Mutations in an antibody Fv against a replication factor-A protein 1 domain

The target was the replication factor-A protein 1 N-terminal domain-containing protein from Magnoliopsida.

Target sequence: MAVNLTVNSIPQICDGHDEGFKPVVQIVDLRSVGSDKTTADRFRMVVSDGVHGQQAMLATQMNDFVKNGTLQKGSIIQLNEFICNTIQNRKLYVSHV

Starting Fv, numbered sequentially along each chain: VH: EVQLVESGGGLVQPGGSLRLSCAASGLTFSDRSARWVRQAPGKGLEWVSLIYSDGSIKYADSVKGRFIISRHNSKNILYLQMNSLRAEDTAVYFCARQLKGYFNYVWGQGTAVTVSA VL: DIQLTQSPSFLSASVGDRVTITCRASQGIDILLAWYQQKPGRAPKLLIYAASNLQSGVPSRFSGSGSGTVFTLTISSLQPEDFATYYCQQKRNGRWTFGQGTKLEIK

The two are predicted to dock like this:
Amino acid sequence: MAVNLTVNSIPQICDGHDEGFKPVVQIVDLRSVGSDKTTADRFRMVVSDGVHGQQAMLATQMNDFVKNGTLQKGSIIQLNEFICNTIQNRKLYVSHV
Amino acid sequence: EVQLVESGGGLVQPGGSLRLSCAASGLTFSDRSARWVRQAPGKGLEWVSLIYSDGSIKYADSVKGRFIISRHNSKNILYLQMNSLRAEDTAVYFCARQLKGYFNYVWGQGTAVTVSA
Amino acid sequence: DIQLTQSPSFLSASVGDRVTITCRASQGIDILLAWYQQKPGRAPKLLIYAASNLQSGVPSRFSGSGSGTVFTLTISSLQPEDFATYYCQQKRNGRWTFGQGTKLEIK
């Protein structure tokens, strides 16, 4: 039942690993960064591989999982689809967990 | 410096088989995902198959059960075995192999397959 | 099963023109969209990845925007070498889907 984190995956996420790479990481911070006015909530998270951390934006398709508590601080997740934009300060965008 | 060269295309009758090859220089196929993509004459691009670096495989629904993607790691060749060919399989077939970067691929020049009675 | 629909399918323009091509996805794909240029007898060439990022070696007159279901490729001032067919592409779950293409011809 215990899920081991993919140690050292964080430095490798933005180095152009194979598109099938699906590291297991832990959410160590999760907060809303969206406006409370007219747009859907946006969530920013920090994920950890057990040694390193990385800021990431969570796709709005995952919002319901945040709202119902399935995704929260401390959750162990597999990154199934993600994009790292190395040109924009290694901004990580996670589209499916 | 990196090149992919497809071969094995030709004329074949409906119901026949062909095996396409994609030879690589300047890279190792097994290190990253590789794909086959086809284009019928005068038509758009259609993804056909994918093999990930770990060996797991996906197919487009139009070819599933008839086409088999594989690779030979020591020869550094990607294959597409095409069985039970149909007229709608007529196309130029490209191989593509992922480079550094999620969307970044090197492509071959393509090999033509014609399925005609 | 994500479908991509491009508009227009065909566009006639002159050197120096600004052109815009639209791609609509049948369901949300966030920013997981790429744009390709293809000339006859050649393999496709990546122009834009992750909706808005310019691929290395691609001229800055190309730009992309959008997220979710609607995406746009813009060429700010057409050059003779830009007459080609353009495709949008998504790769969710490893399954590539391409738009039907937009053929850009010289007027």

Every structure and binding effect described here was computed, not measured.

The first variant put lysine in place of VH Ser33 (CDR-H1) and serine in place of VH Gly101 (CDR-H3). Ser33 had hydrogen-bonded to target Asp18 and rested against Glu19, while Gly101 grazed Gly16. The variant was predicted to be a far worse binder than the starting design, which remained the reference. No reliable complex emerged. Lysine's charge suits an acidic loop, but its length may not fit where serine did.

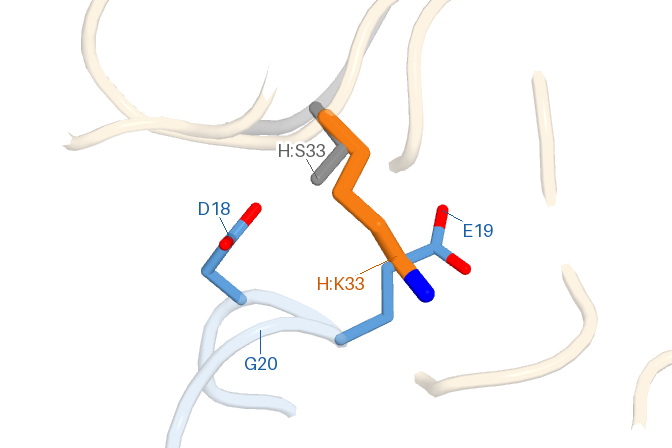
Lysine in place of VH Ser33, overlaid on the reference pose near target Asp18 and Glu19, with the old side chain gray, the new one orange and target residues blue. Throughout, dashed lines are the polar contacts of just the one model drawn; the text follows the consensus of the predictions, so the two can differ.

Glycine went in place of both VH Arg32 (CDR-H1) and VH Lys100 (CDR-H3). Arg32 had hydrogen-bonded to the backbone of target Gly16, and Lys100 lay against Asp15 and Gly16. Predicted binding strength seemed far lower than for the reference. The pose was uncertain, perhaps because two positive side chains had been stripped from beside an acidic loop.

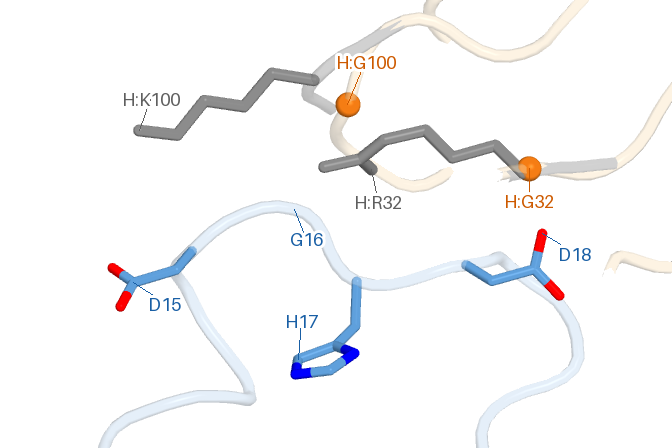
Glycines in place of VH Arg32 and Lys100, overlaid on the reference pose near target Asp15, Gly16 and Asp18.

Next came glycine in place of VH Ser33, the partner of target Asp18, and tryptophan in place of VH Tyr52 (CDR-H2), which covered Glu19 and Gly20. The predicted outcome was a large loss of affinity. The Fv could not be placed reliably. Glycine lacks serine's hydroxyl and tryptophan could crowd the loop, so either might have been responsible.

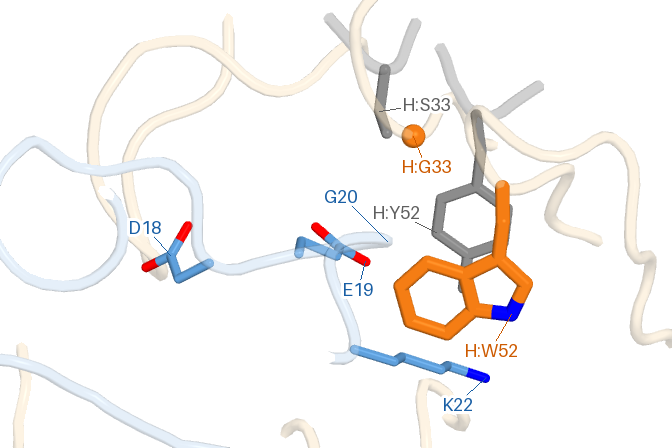
Tryptophan in place of VH Tyr52 and glycine in place of VH Ser33, with target Asp18, Glu19 and Gly20.

Lysine in place of VH Ser33 was then paired with asparagine in place of VH Ser53 (CDR-H2). Both serines had hydrogen-bonded to target Asp18. This variant was modelled as a much poorer binder than the reference. It had no dependable pose, suggesting that longer side chains could not reproduce the close grip of the hydroxyls on the aspartate.

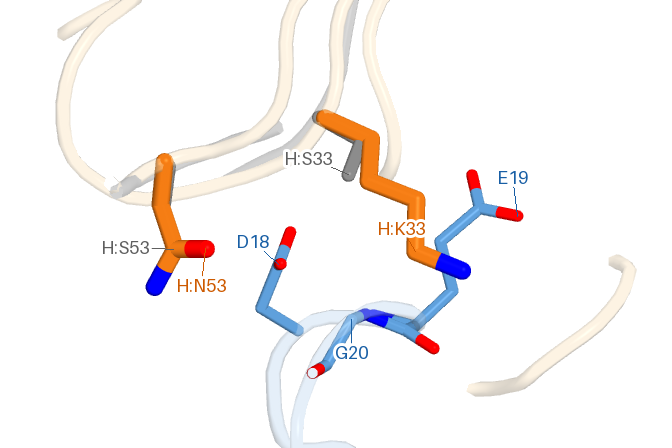
Lysine and asparagine in place of VH Ser33 and Ser53, overlaid on the reference pose near target Asp18 and Glu19.

Another variant carried arginine in place of VH Ser33, beside target Asp18, and glutamate in place of VH Tyr105 (CDR-H3), which had hydrogen-bonded to Glu19. Computed binding strength fell far below that of the reference. Its placement was unresolved. Arginine may have been too bulky, and the new glutamate would be expected to repel Glu19.

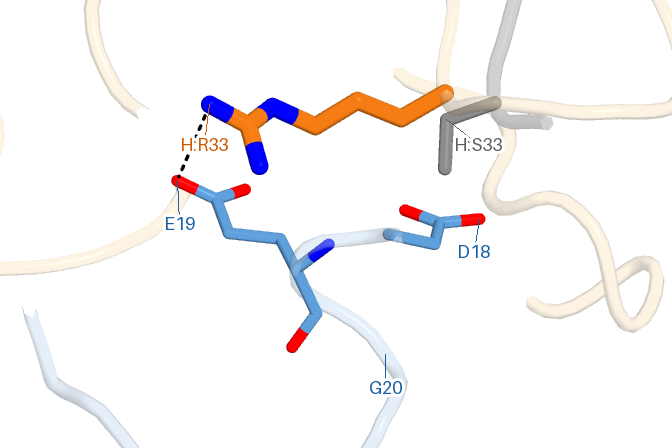
Arginine in place of VH Ser33, with target Asp18, Glu19 and Gly20.

Histidine in place of VH Ser33 came with arginine in place of VH Gln98 (CDR-H3). Alongside the serine, Gln98 had lain against target Asp18 and Glu19 and hydrogen-bonded to the Glu19 backbone. A loss of affinity was predicted. No trustworthy pose was found. Every Ser33 replacement had fared badly, hinting that its small hydroxyl side chain mattered, although none was tested alone.

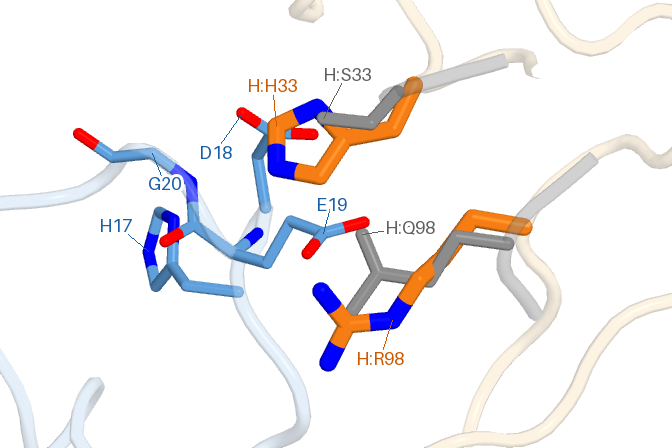
Histidine and arginine in place of VH Ser33 and Gln98, overlaid on the reference pose near target Asp18 and Glu19.

Asparagine in place of VH Gln98, at target Asp18 and Glu19, was combined with leucine in place of VL Gly28 (CDR-L1), which brushed Gln61. The variant was predicted to be a better binder and became the reference. Asn98 kept the bond to the Glu19 backbone but gave up the packing, and Leu28 made only glancing contact with Gln61. VH Gly101 and Tyr102 gained hydrogen bonds to the backbones of target His17 and Asn80, respectively, while VH Arg32 lost its bond to Gly16 and settled against Asp18. The shorter amide may have let CDR-H3 reseat, but the mutations' effects could not be separated.

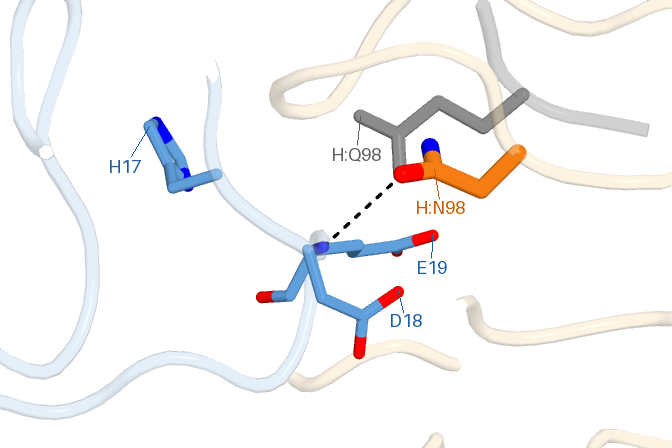
Asparagine in place of VH Gln98, with target His17, Asp18 and Glu19.

On this background, asparagine went in place of VL Asp30 (CDR-L1) and tyrosine in place of VL Arg92 (CDR-L3). Asp30 had hydrogen-bonded to target Tyr93, and Arg92 formed a salt bridge with Glu81. Predicted binding seemed weaker than for the reference. Asn30 touched Tyr93 without the bond, and Tyr92 lay against Gln61 and His96. VL Lys91 gained a salt bridge to Glu19, but VH Ser33 lost a hydrogen bond to Asp18. The new contacts apparently did not repay the polar ones lost.

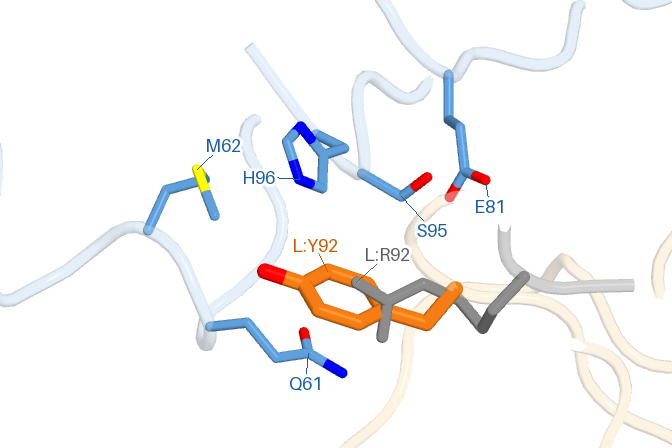
Tyrosine in place of VL Arg92, with target Gln61, Glu81 and His96.

Asparagine in place of VL Asp30, the partner of target Tyr93, was also tried with tyrosine in place of VL Leu32 (CDR-L1), which sat against Glu81 and Ile83. The prediction was a large drop in affinity. The complex was poorly defined. Since Asn30 had allowed a pose in the preceding variant, suspicion fell on Tyr32 or on the combination.

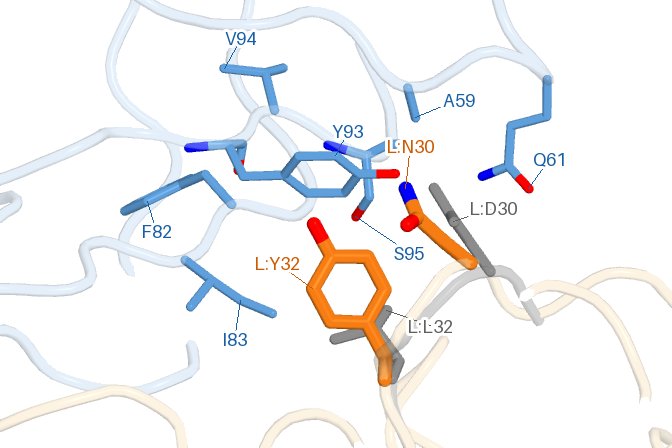
Tyrosine and asparagine in place of VL Leu32 and Asp30, overlaid on the reference pose near target Ile83, Tyr93 and Ser95.

Asparagine in place of VH Arg32 accompanied valine in place of VH Phe103 (CDR-H3). The old residues had contacted target Asp18 and Ile83, respectively. The variant was computed to be a far worse binder than the reference. No pose could be trusted. Removing a positive charge near the aspartate and shrinking the hydrophobic cover on Ile83 were both plausible costs.

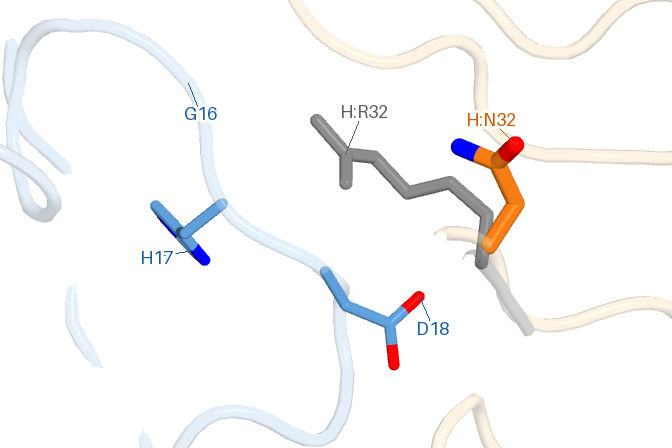
Asparagine in place of VH Arg32, overlaid on the reference pose near target Gly16, His17 and Asp18.

Valine then went in place of VH Arg32, against target Asp18, and proline in place of VH Asn98, which bonded to the Glu19 backbone. Modelled binding strength was much lower than for the reference. The binding mode was unclear. Valine offers an aspartate no polar partner, and proline may have distorted CDR-H3.

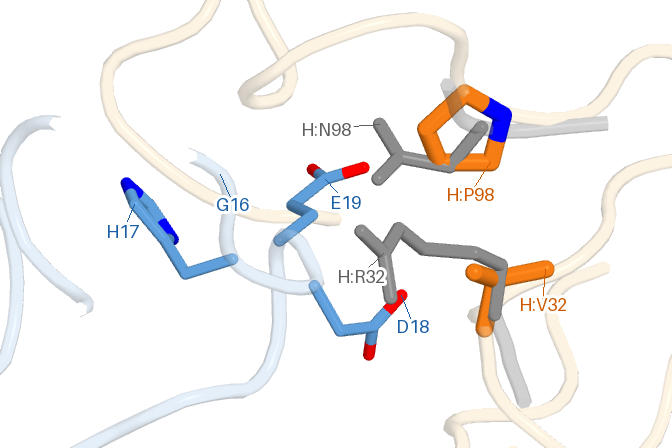
Proline and valine in place of VH Asn98 and Arg32, overlaid on the reference pose near target Asp18 and Glu19.

Glutamate in place of VH Asp31 (CDR-H1) was joined by lysine in place of VH Tyr52. Asp31 had only skimmed target Asp18, whereas Tyr52 covered Glu19 and Gly20. The expected outcome was a large loss of affinity. Without a credible pose, the cause was uncertain, but flexible lysine may have been a poor substitute for a flat ring over Gly20.

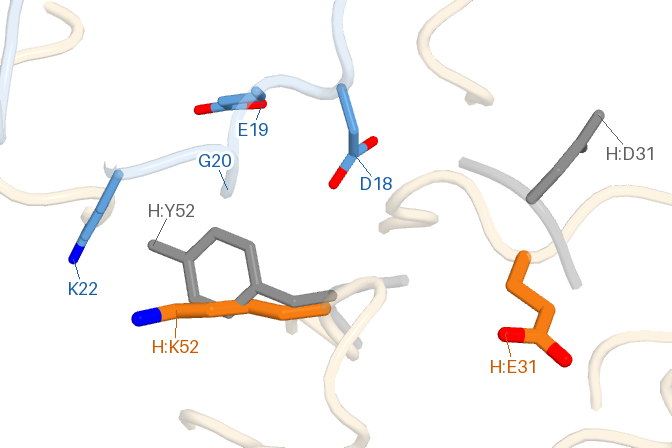
Lysine and glutamate in place of VH Tyr52 and Asp31, overlaid on the reference pose near target Asp18, Glu19 and Gly20.

Proline in place of VH Lys100, which touched target Gly16, was paired with isoleucine in place of VL Leu32, against Glu81 and Ile83. This variant was predicted to bind far less well than the reference. Pro100 hardly reached Gly16, and Ile32 kept Ile83 but traded Glu81 for Ser95. The hydrogen bonds from VH Gly101 to target His17 and from VH Tyr102 to Asn80 disappeared. Proline may have strained CDR-H3, though the contacts did not fully explain so large a decline.

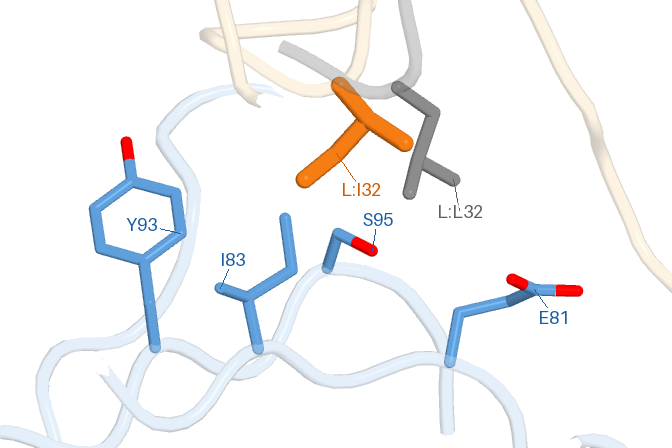
Isoleucine in place of VL Leu32, with target Glu81, Ile83 and Ser95.

Within CDR-H3, alanine went in place of VH Gly101 and isoleucine in place of VH Tyr102. Gly101 had shared a backbone hydrogen bond with target His17. Tyr102 lay against Glu19, Glu81 and Phe82 and bonded to the backbones of Asn80 and Phe82. Predicted binding strength dropped far below the reference. No convincing complex formed. Isoleucine lacks tyrosine's reach and hydroxyl, and alanine may have restricted a turn that needed glycine.

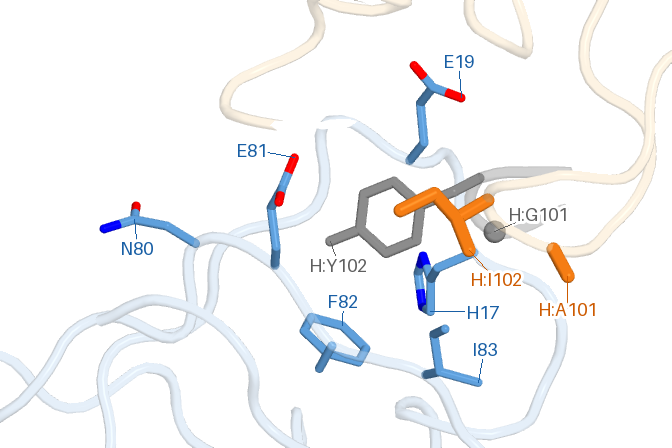
Isoleucine and alanine in place of VH Tyr102 and Gly101, with target His17, Asn80, Glu81 and Phe82.

Tyrosine in place of VH Asn98, which bonded to the target Glu19 backbone, came with phenylalanine in place of VL Leu32, against Glu81 and Ile83. The predicted outcome was a large gain of affinity, and the variant became the reference. Tyr98 gave up the hydrogen bond and lay against Asp18 and Glu19. Phe32 retained leucine's contacts and extended to Phe82, Tyr93 and Ser95. VH Tyr102 gained a hydrogen bond to Glu81 and contact with Ile83, while VH Gly101 lost its bond to His17. The rings probably filled the interface better, though neither could be credited alone. The earlier VL Tyr32 variant may have suffered from burying a hydroxyl or from its accompanying Asn30.

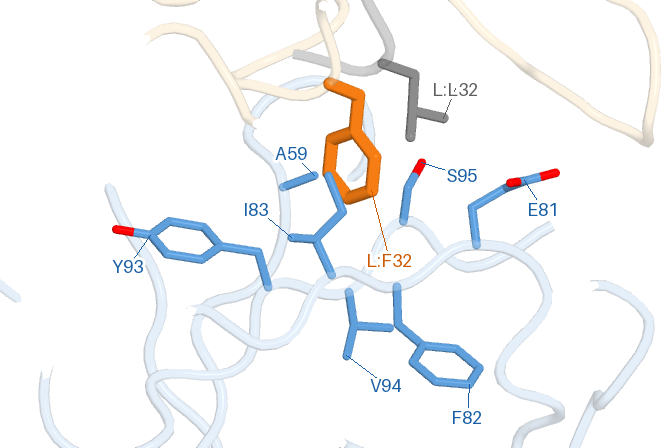
Phenylalanine in place of VL Leu32, with target Glu81, Phe82, Ile83, Tyr93 and Ser95.

That variant was the best overall, with a confidently modelled interface and predicted binding far better than at the start. It carried tyrosine in place of VH Gln98, leucine in place of VL Gly28 and phenylalanine in place of VL Leu32.

Final Fv: VH: EVQLVESGGGLVQPGGSLRLSCAASGLTFSDRSARWVRQAPGKGLEWVSLIYSDGSIKYADSVKGRFIISRHNSKNILYLQMNSLRAEDTAVYFCARYLKGYFNYVWGQGTAVTVSA VL: DIQLTQSPSFLSASVGDRVTITCRASQLIDIFLAWYQQKPGRAPKLLIYAASNLQSGVPSRFSGSGSGTVFTLTISSLQPEDFATYYCQQKRNGRWTFGQGTKLEIK

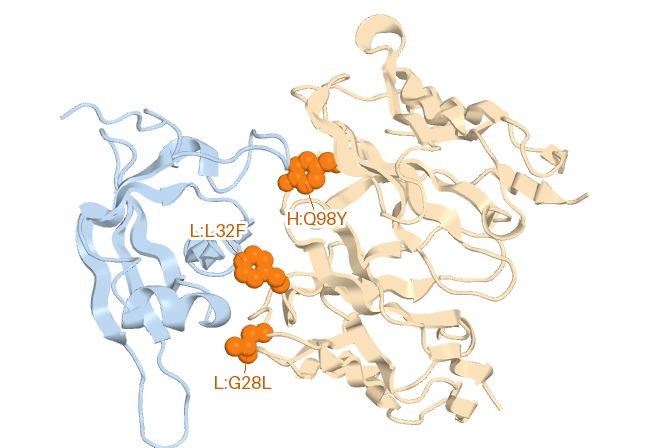
The final complex, with the target pale blue, the Fv pale orange and side chains that differ from the start as orange spheres.

The predictions favored a close, polar grip on the target's acidic loop. Target Asp18 was held by the small hydroxyl side chains of VH Ser33 and Ser53, with VH Arg32 alongside. Target Glu19 took salt bridges from VH Arg35 and VL Lys91 and a hydrogen bond from VH Tyr105, while the rings of VH Tyr52 and Tyr98 lay against the loop.

On the target's strands, the predictions favored aromatic cover around Ile83 from VL Phe32, VH Tyr102 and VH Phe103. At the edge, they favored an acidic side chain at VL position 30, which in the final model formed a salt bridge with target Arg42. They disfavored variants that replaced VH Ser33, Arg32 or Tyr52, put proline in CDR-H3, removed that loop's aromatic rings or brought an acid toward target Glu19. Because every variant carried paired mutations, these preferences remained inferences for any single position.